Student: What surface does this antibody Fv cover on its target, a bacterial DtxR-family iron-dependent repressor?

Target: MRLIDLPNKEWHSIERLEGPEEDCRRLLDLGLTPGEEIAIVQIAPLGDPLVVSIRGTRLALRRREASWICVQ

Starting Fv: VH: QVQLKQSGPGLVQPSQSLSITCTVSGFSLTDSNVHWVRQSPGKGLEWLGVIAFDGETYYNTPFTSRLSINKDNSKSQVFFKMNSLQSNDTAIYYCARQANPFVITFDYWGQGTLVTVSA VL: DILLTQSPVILSVSPGERVSFSCRASQSVYPLLHWYQQRTNGSPRLLIKYASTLASGIPSRFSGSGSGTDFTLSINSVESEDIADYYCQQDYGTPYTFGAGTKLELK

Predicted starting complex, target first:
């Protein structure tokens, strides 16, 4: 199941990242790791960028980056 | 039941303007983005632009100077206007609902409006 | 612009056969590649989103797969109602673009 399919402000656990290896390594370094809880908390009118809450902080993601996040 | 209903077919003379009204039901224009896509024999399916839930618009670059999209949320209507039509603008024009706020997919489409630009 | 190249142009099959449609992108777009069906005189109908996720109300005989630049739509047992044109579409980058389509016809 993909994060971008889910209702705004619902919390889900990250299962895996499915994207280019270098880009996903960067996202892992930012704390987007399997087992962490994540929710979308803010959306720009055209869906890019979006803001997620993870580990008590807010992180801006590009729409393509968010599309790589799979959740349980 | 989500529906998008478009105004009827149009015959347009060269250099004139095209106007299409897309009337929506089953969802609110304050919650969803509405896109415009046309389909022609020469270029197939071609994305034209979008009006977002908050009224912000974005147009495909070749159409920026002649395309205008507006809406009236209270009437559930989206208005498409394109100026300076030429024969290669002959196409079926669709309005389509964006299925989710993050990904540009179109889950409900209008019935299409055939627009013919006379030679 | 991201070019989507669909092949073949026409697929001719018998009912009950498995068929596959190819879409190749000019750059990596995974997973932001989607599939539509369009029957004669109809509007496009969303079939597959995010390369592999069935859209609401789509029969399970449809499936999608792919990675990077190469994507496949499959019908595991073609029915007469599946006669249509099939298009891929990307929203990885603007402008959002469609492939030229593959026509499915019965023998």

Tutor: It covers a nonpolar patch and the charged helical residues beside it. The heavy chain (HC) meets target Ile4, strand residues Ile40 and Ile43, and loop residues Pro45 and Leu46. The light chain (LC) faces target Arg2, Asp5, Arg63, Arg64 and Ser67. Numbering is sequential along each chain. All structures and binding effects here are computed, not measured.

Student: Can I order HC p.Asn100Tyr without worrying about losing binding?

Tutor: No, predicted binding drops. This CDR-H3 asparagine hydrogen-bonds to the backbone of target Ile4. Tyrosine may be too large to do the same, but the variant cannot be placed reliably, so its contacts are unknown.

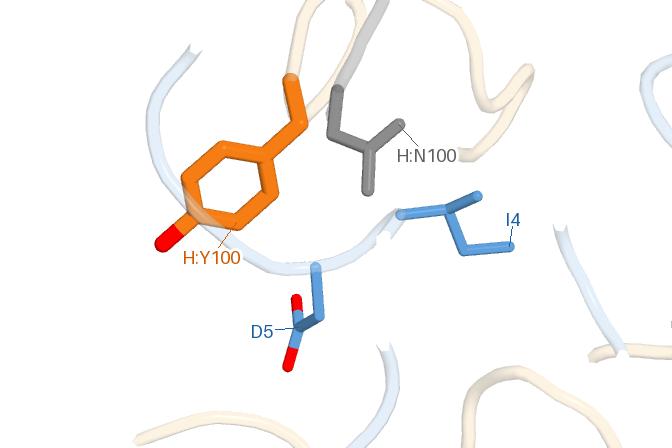
HC p.Asn100Tyr near target Ile4 and Asp5, with the old side chain gray, the new one orange and target residues blue. In every panel, a dashed line is a polar contact in that particular model; the discussion ignores those that don't recur across predictions.

Student: So if I introduce HC p.Val50Asn and LC p.Leu32Glu, does binding go down?

Tutor: Yes, it is predicted to drop. HC Val50 in CDR-H2 rests on target Leu46, and LC Leu32 in CDR-L1 on target Arg64 and Ser67. Polar replacements may spoil that packing, but no dependable complex emerges, and neither edit can be blamed alone.

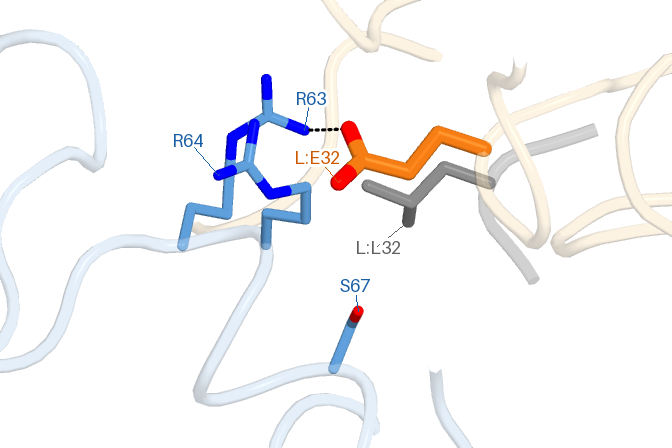
LC p.Leu32Glu with target Arg63, Arg64 and Ser67.

Student: True or false: HC p.Tyr58Phe with LC p.Leu32Phe binds less tightly than the starting design.

Tutor: False; it is predicted to bind more tightly, and both edits are kept. HC Phe58 still touches target Leu46 without the hydroxyl. LC Phe32 lies against target Arg63 and Arg64, where leucine met Arg64 and Ser67. Aromatic faces pack well on arginine, although either edit could supply the gain.

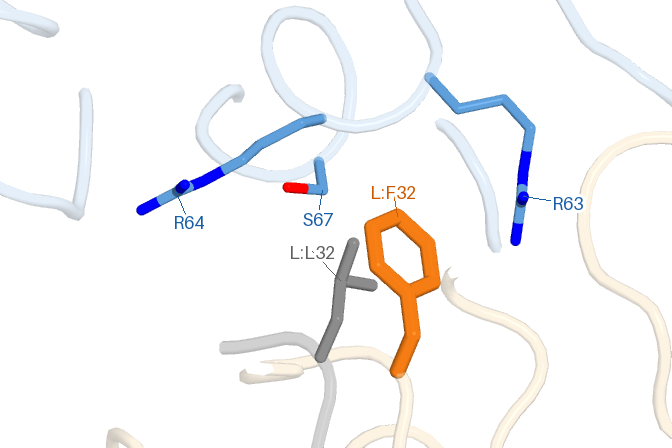
LC p.Leu32Phe with target Arg63, Arg64 and Ser67.

Student: Classify the effect of HC p.Phe102Leu on affinity: enhancing, neutral or detrimental?

Tutor: Enhancing, in the prediction, so it carries forward. This CDR-H3 phenylalanine packs against target Ile4, Leu50, Arg63 and Ala66. Leucine settles among target Ile4, Pro7, Ile43, Gly47 and Leu50, keeping the backbone hydrogen bond to Arg63. A smaller, branched side chain seems to fit this hydrophobic pocket better.

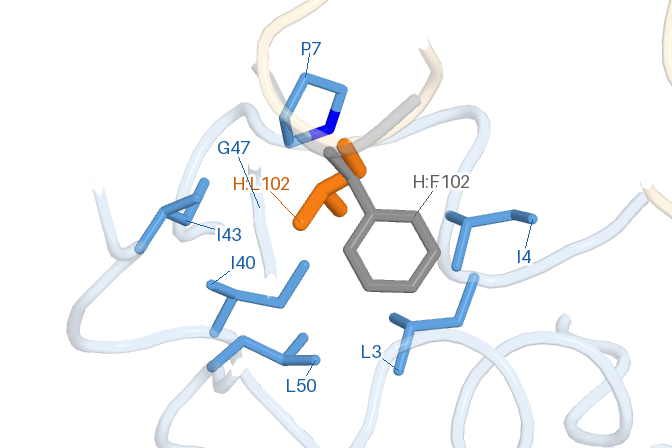
HC p.Phe102Leu among target Ile4, Pro7, Ile43 and Leu50.

Student: Can I order LC p.Pro31Leu with LC p.Tyr92Asp without losing binding?

Tutor: Yes, binding is expected to improve, and both stay. In CDR-L3, Asp92 forms a salt bridge with target Arg64, where tyrosine only packed. In CDR-L1, Leu31 keeps proline's contact with target Arg2 but not those with Ser67 and Trp68. Charge pairing is a plausible cause, though it is not tested alone.

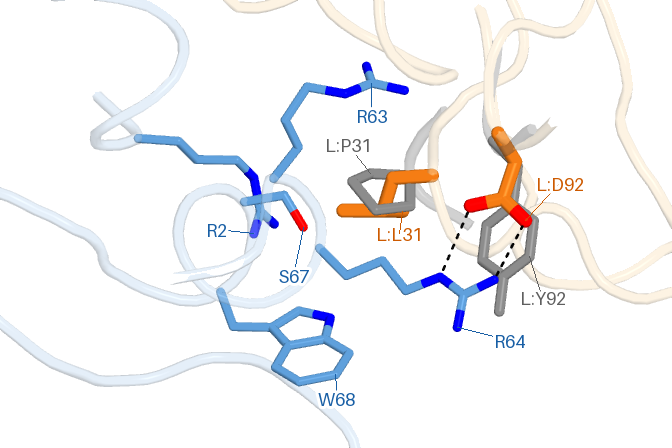
LC p.Pro31Leu and p.Tyr92Asp with target Arg2, Arg64, Ser67 and Trp68.

Student: If I introduce HC p.Leu102Tyr, does binding go down?

Tutor: Yes, predicted binding drops sharply. Tyrosine adds hydrogen bonds to the backbone of target Leu6 and Asn8, but HC residues 100, 101 and 102 all lose contact with target Pro7. The longer, polar ring probably disturbs the loop's fit more than those bonds repay.

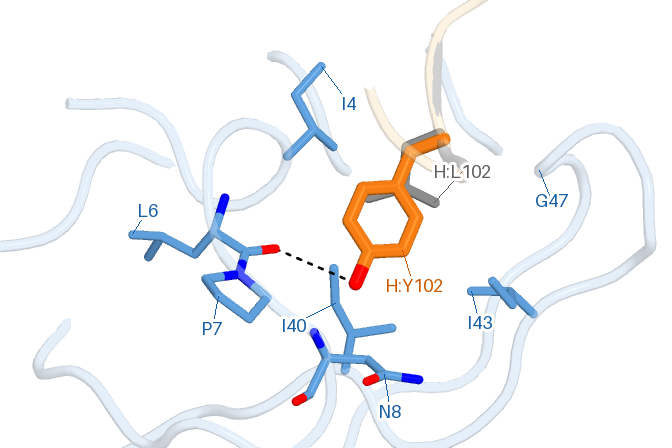
HC p.Leu102Tyr with target Leu6, Pro7 and Asn8.

Student: True or false: HC p.Leu102Ile with LC p.Phe32Trp binds less tightly than the best design so far.

Tutor: False; modelled binding is roughly equal, and neither is adopted. HC Ile102 retains leucine's pocket contacts and backbone bond. LC Trp32 stays on target Arg63 and Ser67 while trading Arg64 for Ile4. Both swaps may be tolerated, or their effects may cancel.

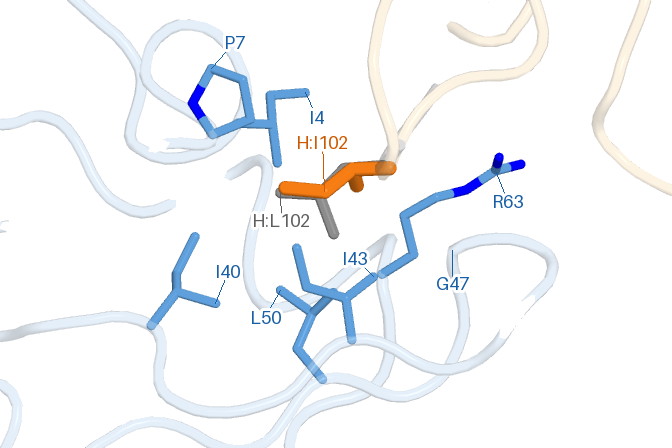
HC p.Leu102Ile among target Ile4, Pro7, Ile43 and Leu50.

Student: Is HC p.Ala99Pro with HC p.Val103Ile enhancing, neutral or detrimental?

Tutor: Enhancing, as computed, and both join the best design so far. HC Ile103 leans on target Ile4 as valine does, and HC position 99 has no lasting target contact either way. Elsewhere, HC Glu56 reaches target Pro45, and LC Tyr50 exchanges packing on target Asp5 for packing and a hydrogen bond with Ser67. Proline may stiffen CDR-H3 while isoleucine fills more space, but the trial cannot separate them.

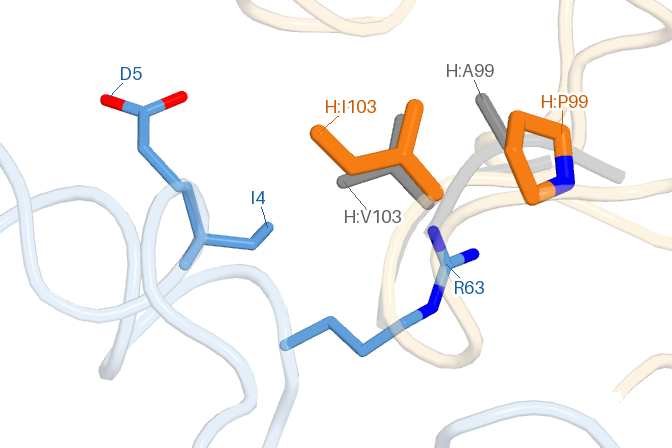
HC p.Ala99Pro and p.Val103Ile with target Ile4, Asp5 and Arg63.

Student: Can I order HC p.Leu102Met without worrying about binding?

Tutor: No, binding is expected to fall. Methionine covers much the same pocket, touching target Ile40 instead of Gly47, while HC Pro101 leaves target Pro7 and gains a backbone bond to Gly47. The more flexible side chain may cost more to hold still.

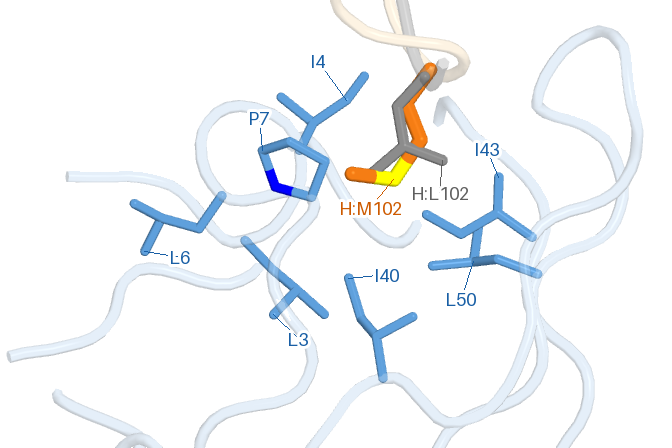
HC p.Leu102Met among target Ile4, Pro7, Ile40 and Ile43.

Student: So if I introduce HC p.Phe53Tyr and LC p.Asp91Gly, does binding go down?

Tutor: Yes, it drops in the prediction. HC Tyr53 in CDR-H2 stays on target Pro45 and adds a hydrogen bond to the Ile43 backbone. However, LC Gly91 in CDR-L3 loses aspartate's salt bridge to target Arg63, and HC Leu102 loses its backbone bond to that arginine. Those losses probably outweigh the addition.

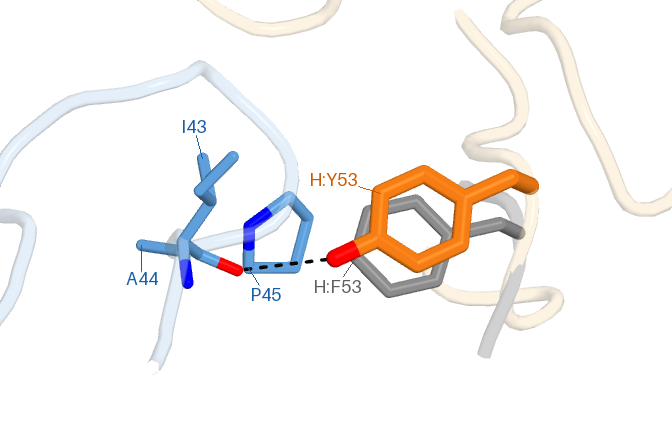
HC p.Phe53Tyr with target Ile43, Ala44 and Pro45.

Student: True or false: LC p.Ala55Met with LC p.Asp91Gly binds less tightly than the best design so far.

Tutor: True, its computed binding is weaker. LC position 55, in CDR-L2, makes no consistent target contact before or after. Target Arg63 again loses both the salt bridge and its bond to HC Leu102. The same result with a different partner edit points toward the missing aspartate.

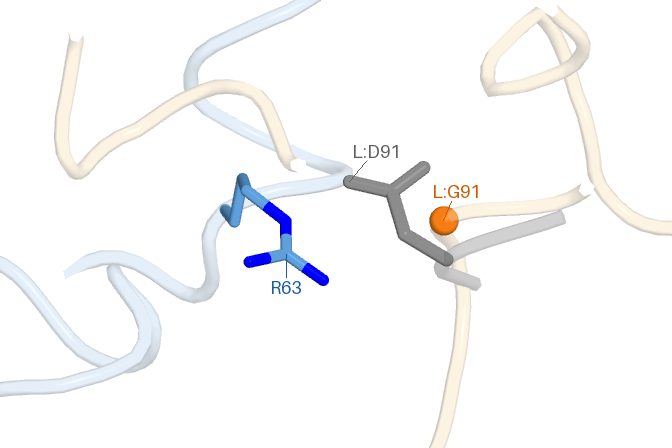
LC p.Asp91Gly with target Arg63.

Student: How would you classify HC p.Leu102Ile with LC p.Asp91Asn?

Tutor: Strongly detrimental to predicted affinity. LC Asn91 keeps its backbone bond to target Arg63 but, being uncharged, forms no salt bridge. HC Ile102 lacks leucine's contacts with target Pro7 and Gly47 and its backbone bond to Arg63. Since isoleucine is tolerated in the earlier pairing, the lost charge is the likelier cause, though both may contribute.

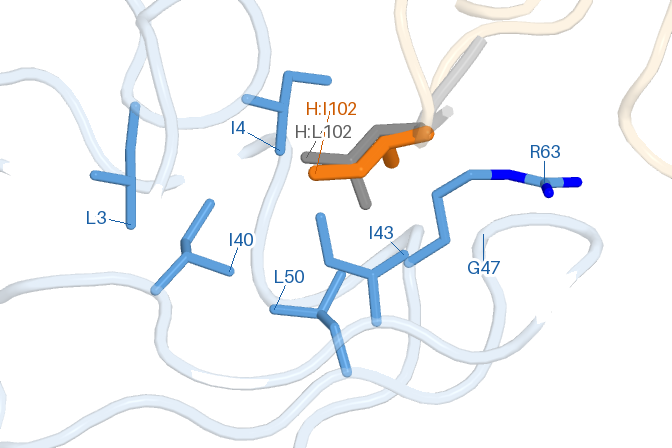
HC p.Leu102Ile with target Ile4, Ile43, Leu50 and Arg63.

Student: Can I order HC p.Phe53Tyr with HC p.Asp54Asn without losing binding?

Tutor: Yes, predicted binding holds steady, though neither is kept. HC Tyr53 again bonds to the backbone of target Ile43. HC residue 54 only grazes target Pro45 in either form, and HC Glu56 slips off that proline. The new hydrogen bond may merely replace one with water.

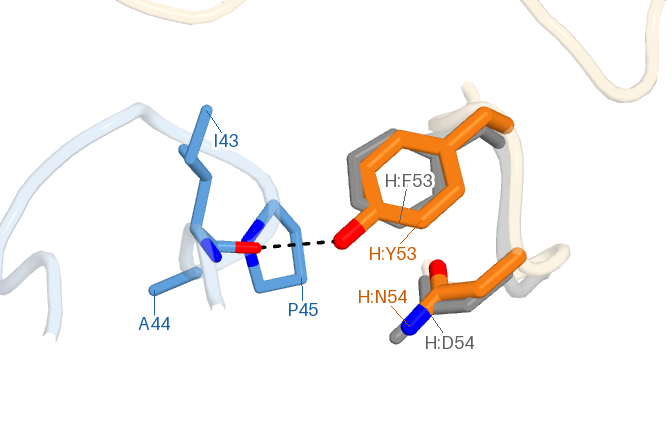
HC p.Phe53Tyr and p.Asp54Asn with target Ile43, Ala44 and Pro45.

Student: If I introduce HC p.Pro101Val and LC p.Tyr30Arg, does binding go down?

Tutor: Yes, it is predicted to fall steeply. HC Pro101 sits against target Pro7 and Ile43, while LC Tyr30 lies on target Arg64 and Trp68 and hydrogen-bonds to Arg64. The variant's placement is too uncertain to read new contacts. Valine could loosen CDR-H3, and the added arginine could repel the target's arginines.

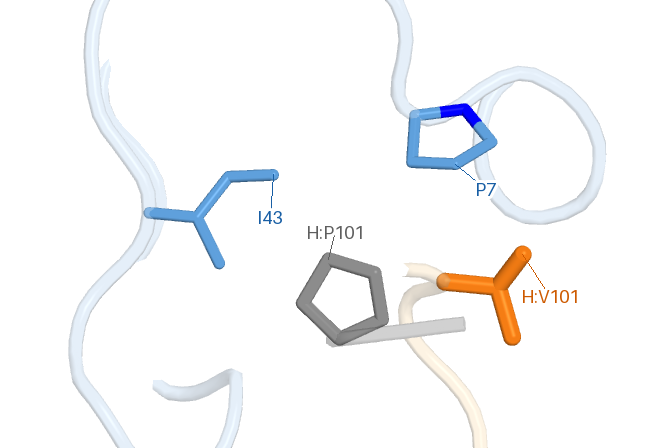
HC p.Pro101Val laid onto the earlier design's pose, with target Pro7 and Ile43.

Student: True or false: HC p.Leu102Gly binds less tightly than the best design so far.

Tutor: True, far less tightly as modelled. Glycine keeps the backbone bond to target Arg63 but loses all of leucine's packing, and HC Asn100 lets go of target Ile4 and Pro7. Filling the pocket appears to anchor the neighboring loop residues too.

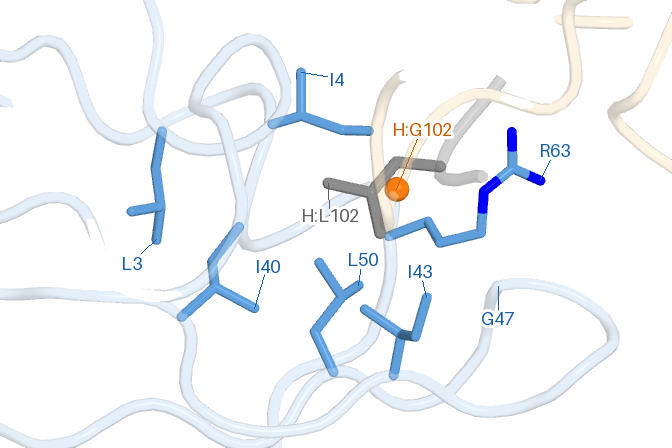
HC p.Leu102Gly with target Ile4, Ile43, Leu50 and Arg63.

Student: Classify HC p.Leu102Phe: enhancing, neutral or detrimental?

Tutor: Detrimental, by a large predicted margin. Phenylalanine keeps leucine's contacts and adds packing on target Ile40 and Arg63. Yet HC Asn100 loses target Pro7, LC Tyr30 loses target Trp68, and LC Phe32 loses target Ile4. The ring may shift the surrounding loops, which would fit leucine's earlier advantage.

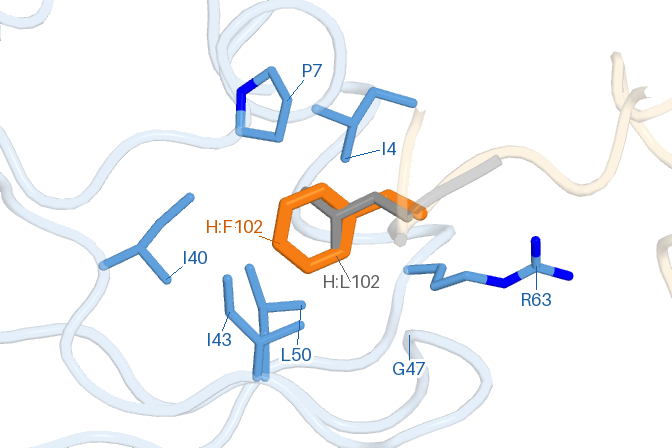
HC p.Leu102Phe among target Ile4, Pro7, Ile40 and Arg63.

Student: Which design is best overall?

Tutor: The one carrying HC p.Tyr58Phe, p.Ala99Pro, p.Phe102Leu and p.Val103Ile, with LC p.Pro31Leu, p.Leu32Phe and p.Tyr92Asp. It is predicted to bind far better than the start, with a confidently modelled interface.

Final Fv: VH: QVQLKQSGPGLVQPSQSLSITCTVSGFSLTDSNVHWVRQSPGKGLEWLGVIAFDGETFYNTPFTSRLSINKDNSKSQVFFKMNSLQSNDTAIYYCARQPNPLIITFDYWGQGTLVTVSA VL: DILLTQSPVILSVSPGERVSFSCRASQSVYLFLHWYQQRTNGSPRLLIKYASTLASGIPSRFSGSGSGTDFTLSINSVESEDIADYYCQQDDGTPYTFGAGTKLELK

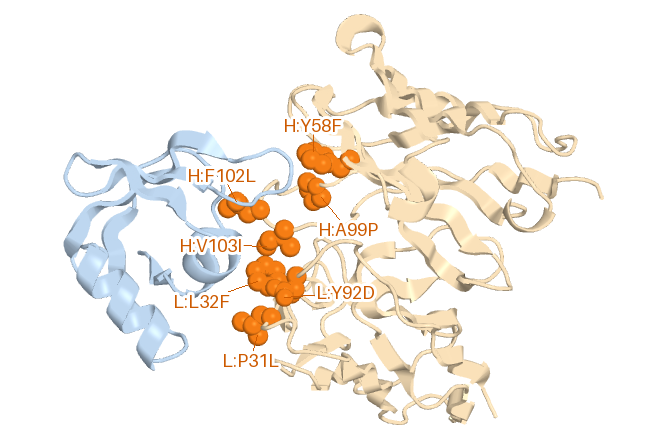
The whole final complex, with the target pale blue, the binder pale orange and side chains that differ from the start as orange spheres.

Student: What does this target want from a binder?

Tutor: The predictions favor a medium-sized, branched hydrophobic residue at HC 102, filling the pocket of target Ile4, Pro7, Ile43 and Leu50. Leucine is best supported, while isoleucine holds up in only one pairing. They also favor aspartates at LC 91 and 92, opposite target Arg63 and Arg64, with firmer evidence for 91.

Around these, they favor HC Asn100 bonding to the target backbone and, judging from paired edits, nonpolar or aromatic packing: HC Pro101 on target Pro7, HC Ile103 on target Ile4, HC Phe58 on target Pro45 and Leu46, and LC Tyr30 and Phe32 against the target's arginines. They argue against aromatic rings, methionine or glycine at HC 102, tyrosine at HC 100, and removing the negative charge at LC 91.